The target is an AraC effector-binding domain-containing protein.

Target sequence: MEPEIKSKSVFTVVGMKYRGKNENNEVPQFWDKFVPRMNEIKHAVGPAYGVMDNYDEKSGEFDYVAGLEVDSTADIPKGMVSMDVPERTYAVFTCTLPTLFEAFQHAYKTWLPQSGYKRAEGPEFEFYDENFNPEDENSKMYIYIPVVKT

Starting minibinder: SPLIDVNSPRGRMITATIYFLFLAAAHRELERLRRELGAGNRAEIRRQMEPINERLRAGFRKTLERMGMTEAQIQQQLRDFKGSQERLLAQ

Every structure and binding effect described here is a computed prediction rather than a measurement.

## Mutant 1: L21→A

L21, in the binder's first helix, rests against the target's L97, Y128 and F132. Would L21→A make the complex more or less stable?

About equally stable, by prediction. Alanine keeps only L97, so the aromatic contacts appear dispensable here. The starting design remains the parent, the best design so far, on which the next swap is made.

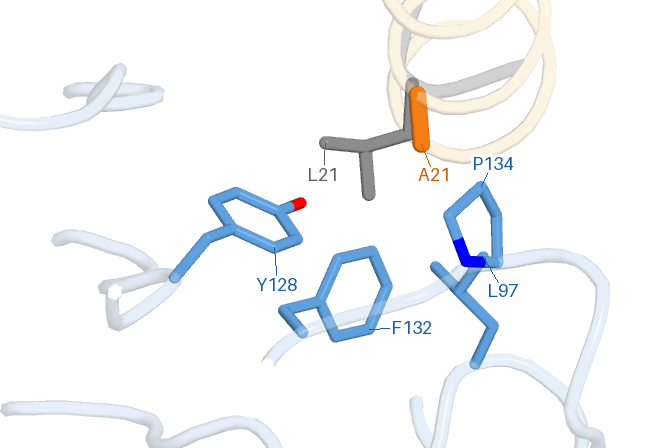
L21→A with target L97, Y128, F132 and P134, showing the old side chain in gray, the new in orange and the target's residues in blue. In every panel, a dashed line is a polar contact in that particular model; the description keeps to bonds found in a majority of the models.

## Mutant 2: I4→F

I4, in the binder's opening loop, lies against the target's F101, F104 and Q105. Does I4→F compromise binding relative to the parent?

No, it is a predicted improvement, and F4 is carried forward. The ring packs only against F101, while binder H27 gains a hydrogen bond to the backbone of target V35. Aromatic packing may help, though the contacts do not clearly explain the gain.

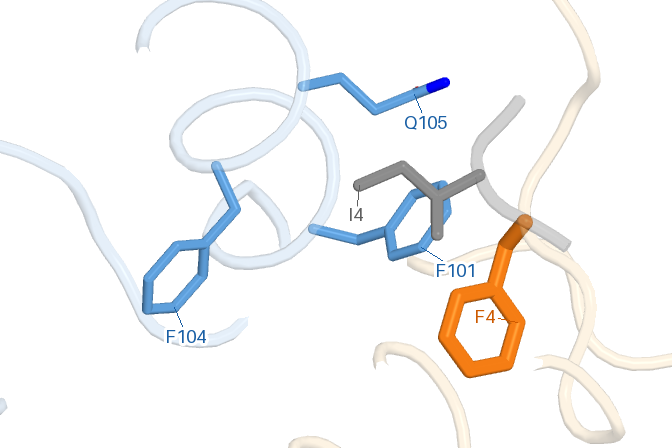
I4→F with target F101, F104 and Q105.

## Mutant 3: M13→A

The binder's M13, in the first helix, nestles against target M52 and F62. Does M13→A improve recognition of the target?

No, predicted recognition worsens, and the swap is dropped. Alanine touches the same residues but probably fills less of the space between them in this parent.

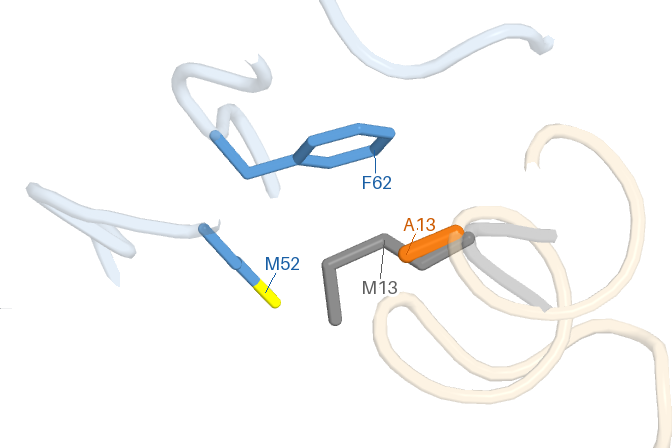
M13→A with target M52 and F62.

## Mutant 4: M13→A, T17→S, G59→R

Binder M13 touches target M52 and F62, nearby T17 hydrogen-bonds to target Y64, and G59 in the second helix has no lasting partner. Would M13→A, T17→S and G59→R together make the complex more or less stable?

More stable in the prediction, so this becomes the parent. A13 keeps its neighbors, S17 hydrogen-bonds to target Y64, E126 and Y128, and R59 reaches the backbone of target E135. Since M13→A alone was unfavorable, the new polar contacts may be responsible, but no swap can be credited individually.

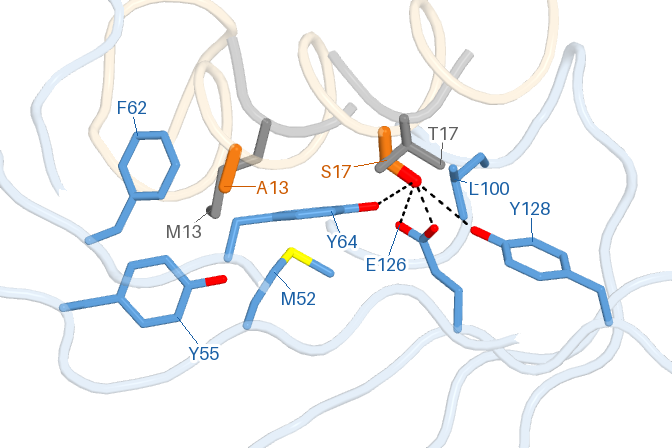
M13→A and T17→S with target M52, Y55, F62, Y64, L100, E126 and Y128.

## Mutant 5: Q76→S

Q76, in the binder's third helix, just grazes target N25. Does Q76→S weaken binding?

No, predicted binding matches the parent's, and Q76 stays. Serine also only brushes N25, suggesting that this position contributes little.

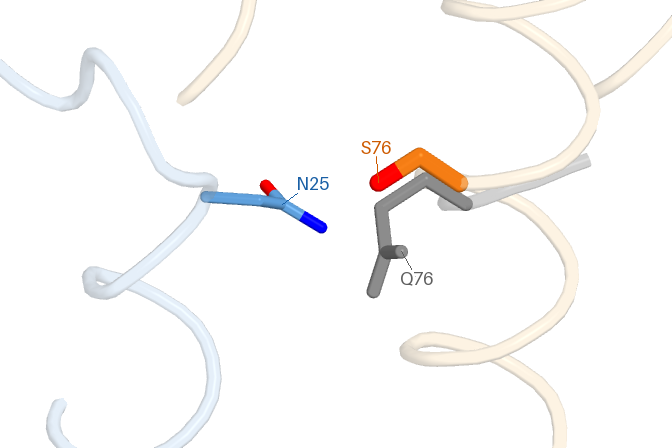
Q76→S with target N25.

## Mutant 6: Q48→K

The binder's Q48, in the second helix, makes no consistent contact with the target. Does Q48→K improve recognition?

No, predicted recognition is unaffected, and the parent stands. Lysine finds no partner either, so its charge probably sits too far away to matter.

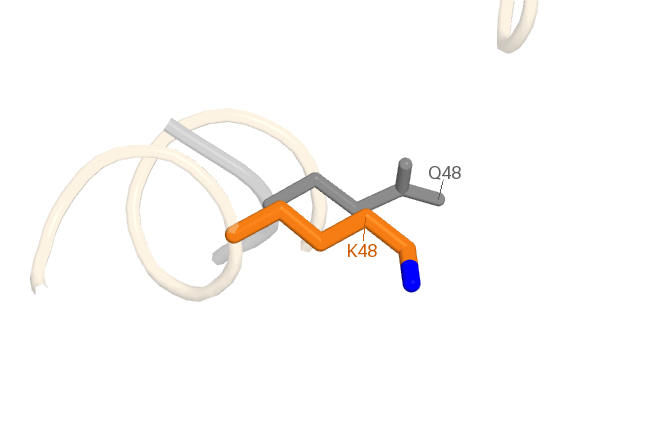
Q48→K, with no target residue close enough to draw.

## Mutant 7: S17→T, L23→M, Q77→S

In the binder's first helix, S17 hydrogen-bonds to target Y64, E126 and Y128, and L23 leans on target W31 and V35. Q77, in the third, hydrogen-bonds to target N25. Would S17→T, L23→M and Q77→S leave the complex more or less stable?

Much less stable, as modelled, and all are discarded. T17 touches E126 without the serine's hydrogen bonds, M23 only skims V35, and S77 loses N25. Both polar and hydrophobic contacts suffer, so the cause cannot be narrowed to one swap.

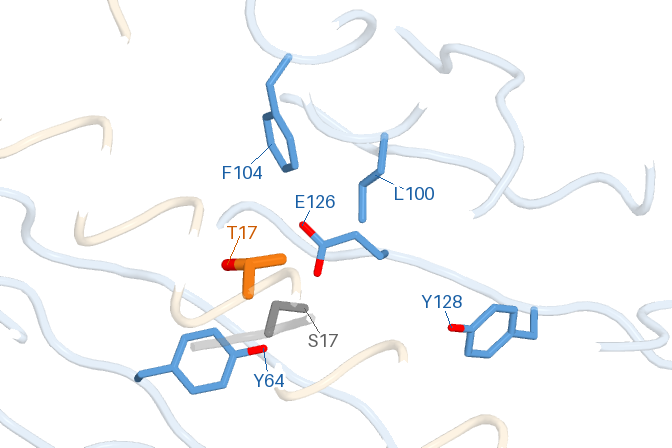
S17→T with target Y64, L100, F104, E126 and Y128.

## Mutant 8: L88→M

L88, late in the binder's third helix, sits against target P36. Does L88→M compromise binding?

No, it is predicted to match the parent, which is retained. Methionine has no stable contact, and binder Q91 also leaves P36, suggesting that this edge of the interface is tolerant.

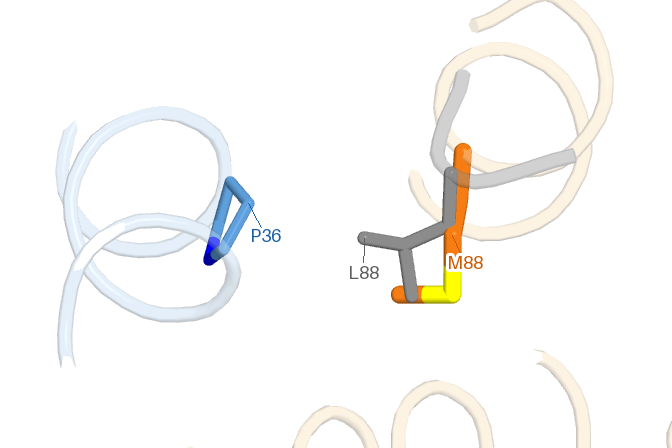
L88→M with target P36.

## Mutant 9: P9→K, I18→F, D80→F

Binder P9 and I18, in the first helix, touch target G60 and L97 respectively. D80, in the third, hydrogen-bonds to target N25 and contacts P28. Do P9→K, I18→F and D80→F improve recognition?

No, predicted recognition worsens sharply, and none is kept. K9 meets target Y55, F18 stays on L97, and F80 lies against N25 without the hydrogen bond. That lost bond, crowding by the rings or removal of the rigid proline could each contribute.

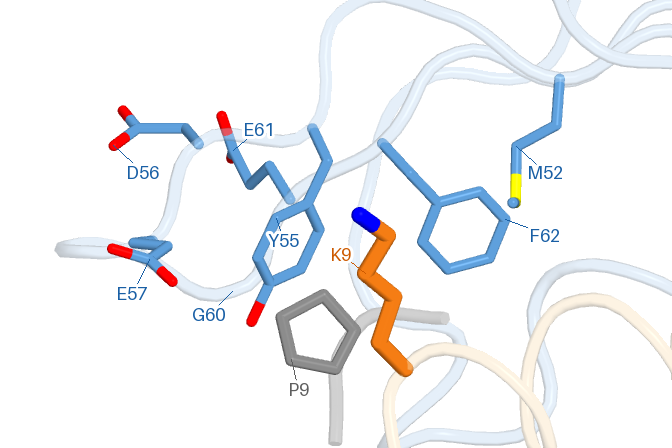
P9→K with target M52, Y55, D56, E57, G60, E61 and F62.

## Mutant 10: A13→W

The binder's A13 faces target M52 and F62. With A13→W, would the complex be more or less stable?

Less stable, by prediction, so A13 remains. Tryptophan additionally reaches target Y64, F104 and E124, but binder S17 loses its packing against Y64, and binder R12 its hydrogen bond to the target's G60 backbone. The large ring may displace its neighbors, offsetting the extra contact.

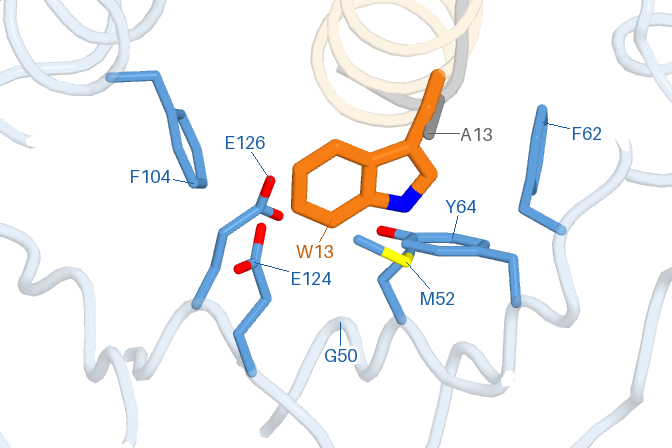
A13→W with target G50, M52, F62, Y64, F104, E124 and E126.

## Mutant 11: A24→L

A24, in the binder's first helix, scarcely reaches target V35. Does A24→L compromise binding?

No, predicted binding improves, and this is the new parent. Leucine lightly touches target V35 and M38, while binder V6 and L21 gain contact with target F101 and F132 respectively. It may fill a hydrophobic gap, although its own slight contacts are an incomplete explanation.

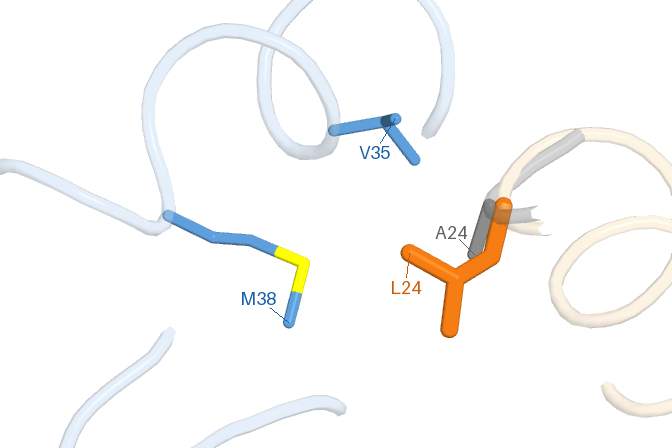
A24→L with target V35 and M38.

## Mutant 12: I14→L

Binder I14, in the first helix, fits against target L100, F101 and F104. Does I14→L improve recognition?

No, it worsens in the prediction, and I14 stays. Leucine trades L100 for target M52, and binder V6 loses target F101. The side chains are equal in size, so isoleucine's branching probably suits this hydrophobic patch better.

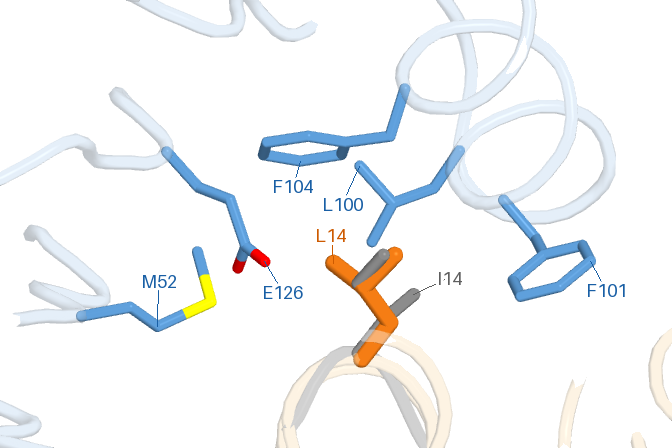
I14→L with target M52, L100, F101, F104 and E126.

## Mutant 13: F4→N, S17→G, R66→T

Binder F4 now spans target F101, F104, Q105, Y108 and K109, and S17 hydrogen-bonds to target Y64 and E126. R66, in the second helix, hydrogen-bonds to the target's P98 backbone and forms a salt bridge with E102. Would F4→N, S17→G and R66→T make the complex more or less stable?

The prediction is far less stable, and the parent stands. N4 and G17 hardly touch the target, while T66 keeps the P98 bond but loses the salt bridge. Any of these losses could matter, as could glycine's tendency to loosen helices.

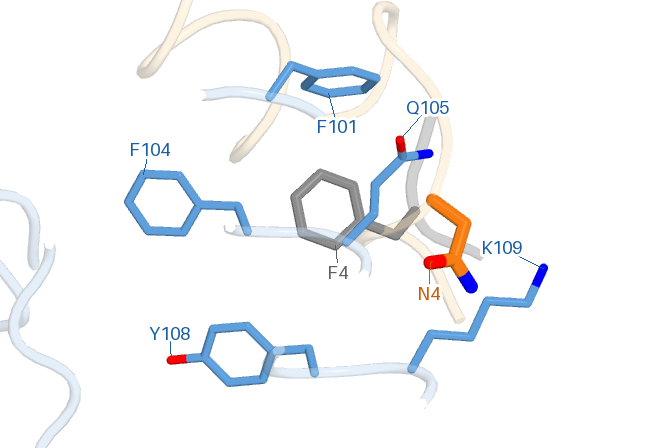
F4→N with target F101, F104, Q105, Y108 and K109.

## Mutant 14: I18→V

The binder's I18 rests on target L97. Does I18→V weaken binding?

No, computed binding is about level, and I18 is retained. Valine still reaches L97, so a slightly smaller branched side chain seems sufficient.

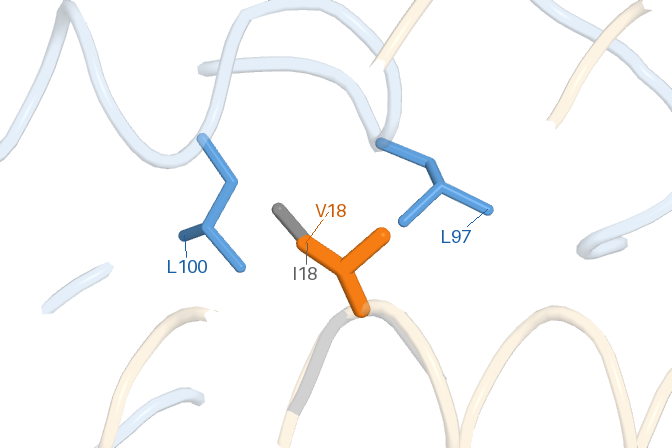
I18→V with target L97 and L100.

## Mutant 15: R10→K, L21→M, T63→Y

In the binder's first helix, R10 touches target Y55, hydrogen-bonds to Y108 and forms a salt bridge with E124, close to the like-charged R119. Binder L21 contacts target L97, Y128, F132 and M141, and T63, in the second helix, meets target P98. Do R10→K, L21→M and T63→Y improve recognition?

No, predicted recognition is essentially unchanged, and none is adopted. K10 keeps the salt bridge but loses the Y108 hydrogen bond, and M21 trades M141 for target P134. Y63 adds target L97, E137 and a hydrogen bond to the P134 backbone. Each swap may be harmless, or gains and losses may cancel.

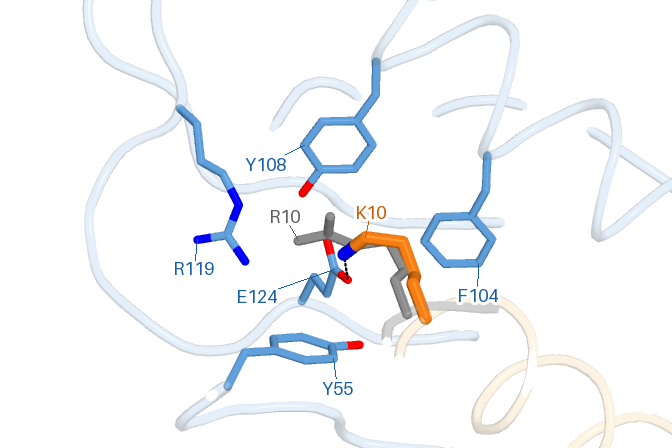
R10→K with target Y55, F104, Y108, R119 and E124.

## Mutant 16: R66→L

Binder R66 engages the target's P98 backbone and E102 side chain. Would R66→L make the complex more or less stable?

Much less stable, as predicted, so R66 stays. Leucine lies against P98 but forms neither the hydrogen bond nor the salt bridge. The much poorer mutant containing T66 also lacked that bridge, suggesting that a long, positive side chain matters here.

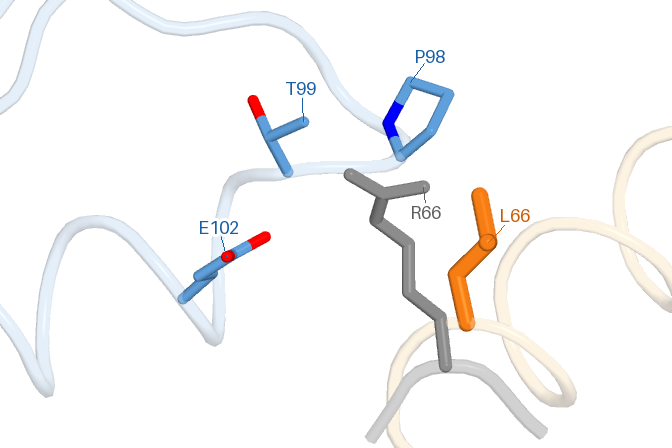
R66→L with target P98, T99 and E102.

## Mutant 17: A25→E

A25, in the binder's first helix, abuts target P134. Does A25→E compromise binding?

Yes, predicted binding suffers, and the swap is dropped. Glutamate keeps P134 but approaches target E135, where like charges probably repel. Binder R28 also loses its hydrogen bond to the target's F132 backbone.

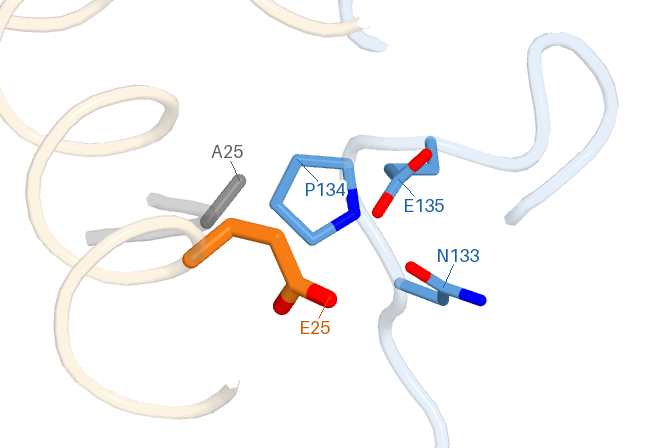
A25→E with target N133, P134 and E135.

## Mutant 18: F4→H

Binder F4 covers target F101, F104, Q105, Y108 and K109, with backbone hydrogen bonds to Q105 and K109. Does F4→H improve recognition?

No, predicted recognition is about the same, and F4 remains. Histidine packs only against Y108 and K109, so a flat ring may matter more than its exact partners.

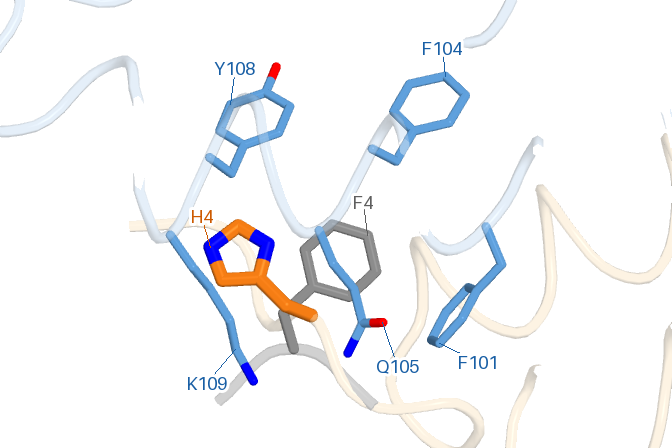
F4→H with target F101, F104, Q105, Y108 and K109.

## What the target favors

The best design is mutant 11, carrying I4→F, M13→A, T17→S, A24→L and G59→R. Its predicted binding is far better than the starting design's, and its interface is modelled with confidence.

Final sequence: SPLFDVNSPRGRAITASIYFLFLLAAHRELERLRRELGAGNRAEIRRQMEPINERLRARFRKTLERMGMTEAQIQQQLRDFKGSQERLLAQ

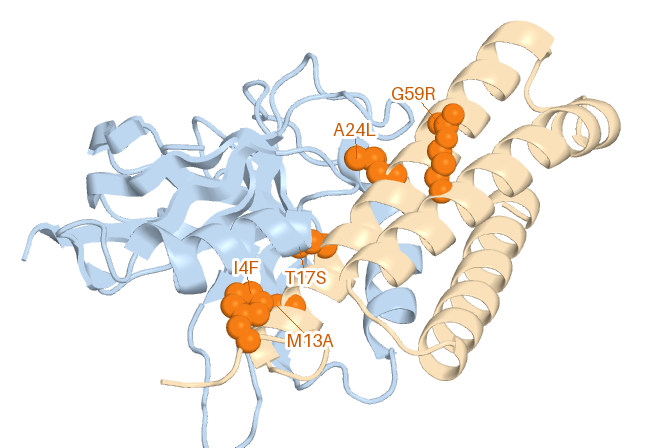
The final complex, with the target pale blue, the binder pale orange and side chains that differ from the start shown as orange spheres.

The binder's first helix carries most of the modelled interface. The predictions favor isoleucine at binder position 14, against target L100, F101 and F104, and leucine over alanine at 24, near target V35 and M38. In the opening loop, they favor a ring at 4. Binder Y19 and F20 pack around target W31 but were never varied.

Among polar contacts, the clearest predicted preference is for binder R66, paired with target E102. Binder S17, bonded to target Y64 and E126, and R59, beside target E135 and E137, are supported only as part of a combination with A13, which was unfavorable alone. Binder positions 21, 48, 76 and 88 tolerate the swaps tried, and 18 accepts valine.

The predictions argue against tryptophan at binder position 13, leucine at 14, a negative charge at 25 near target E135, and loss of the salt bridge at 66.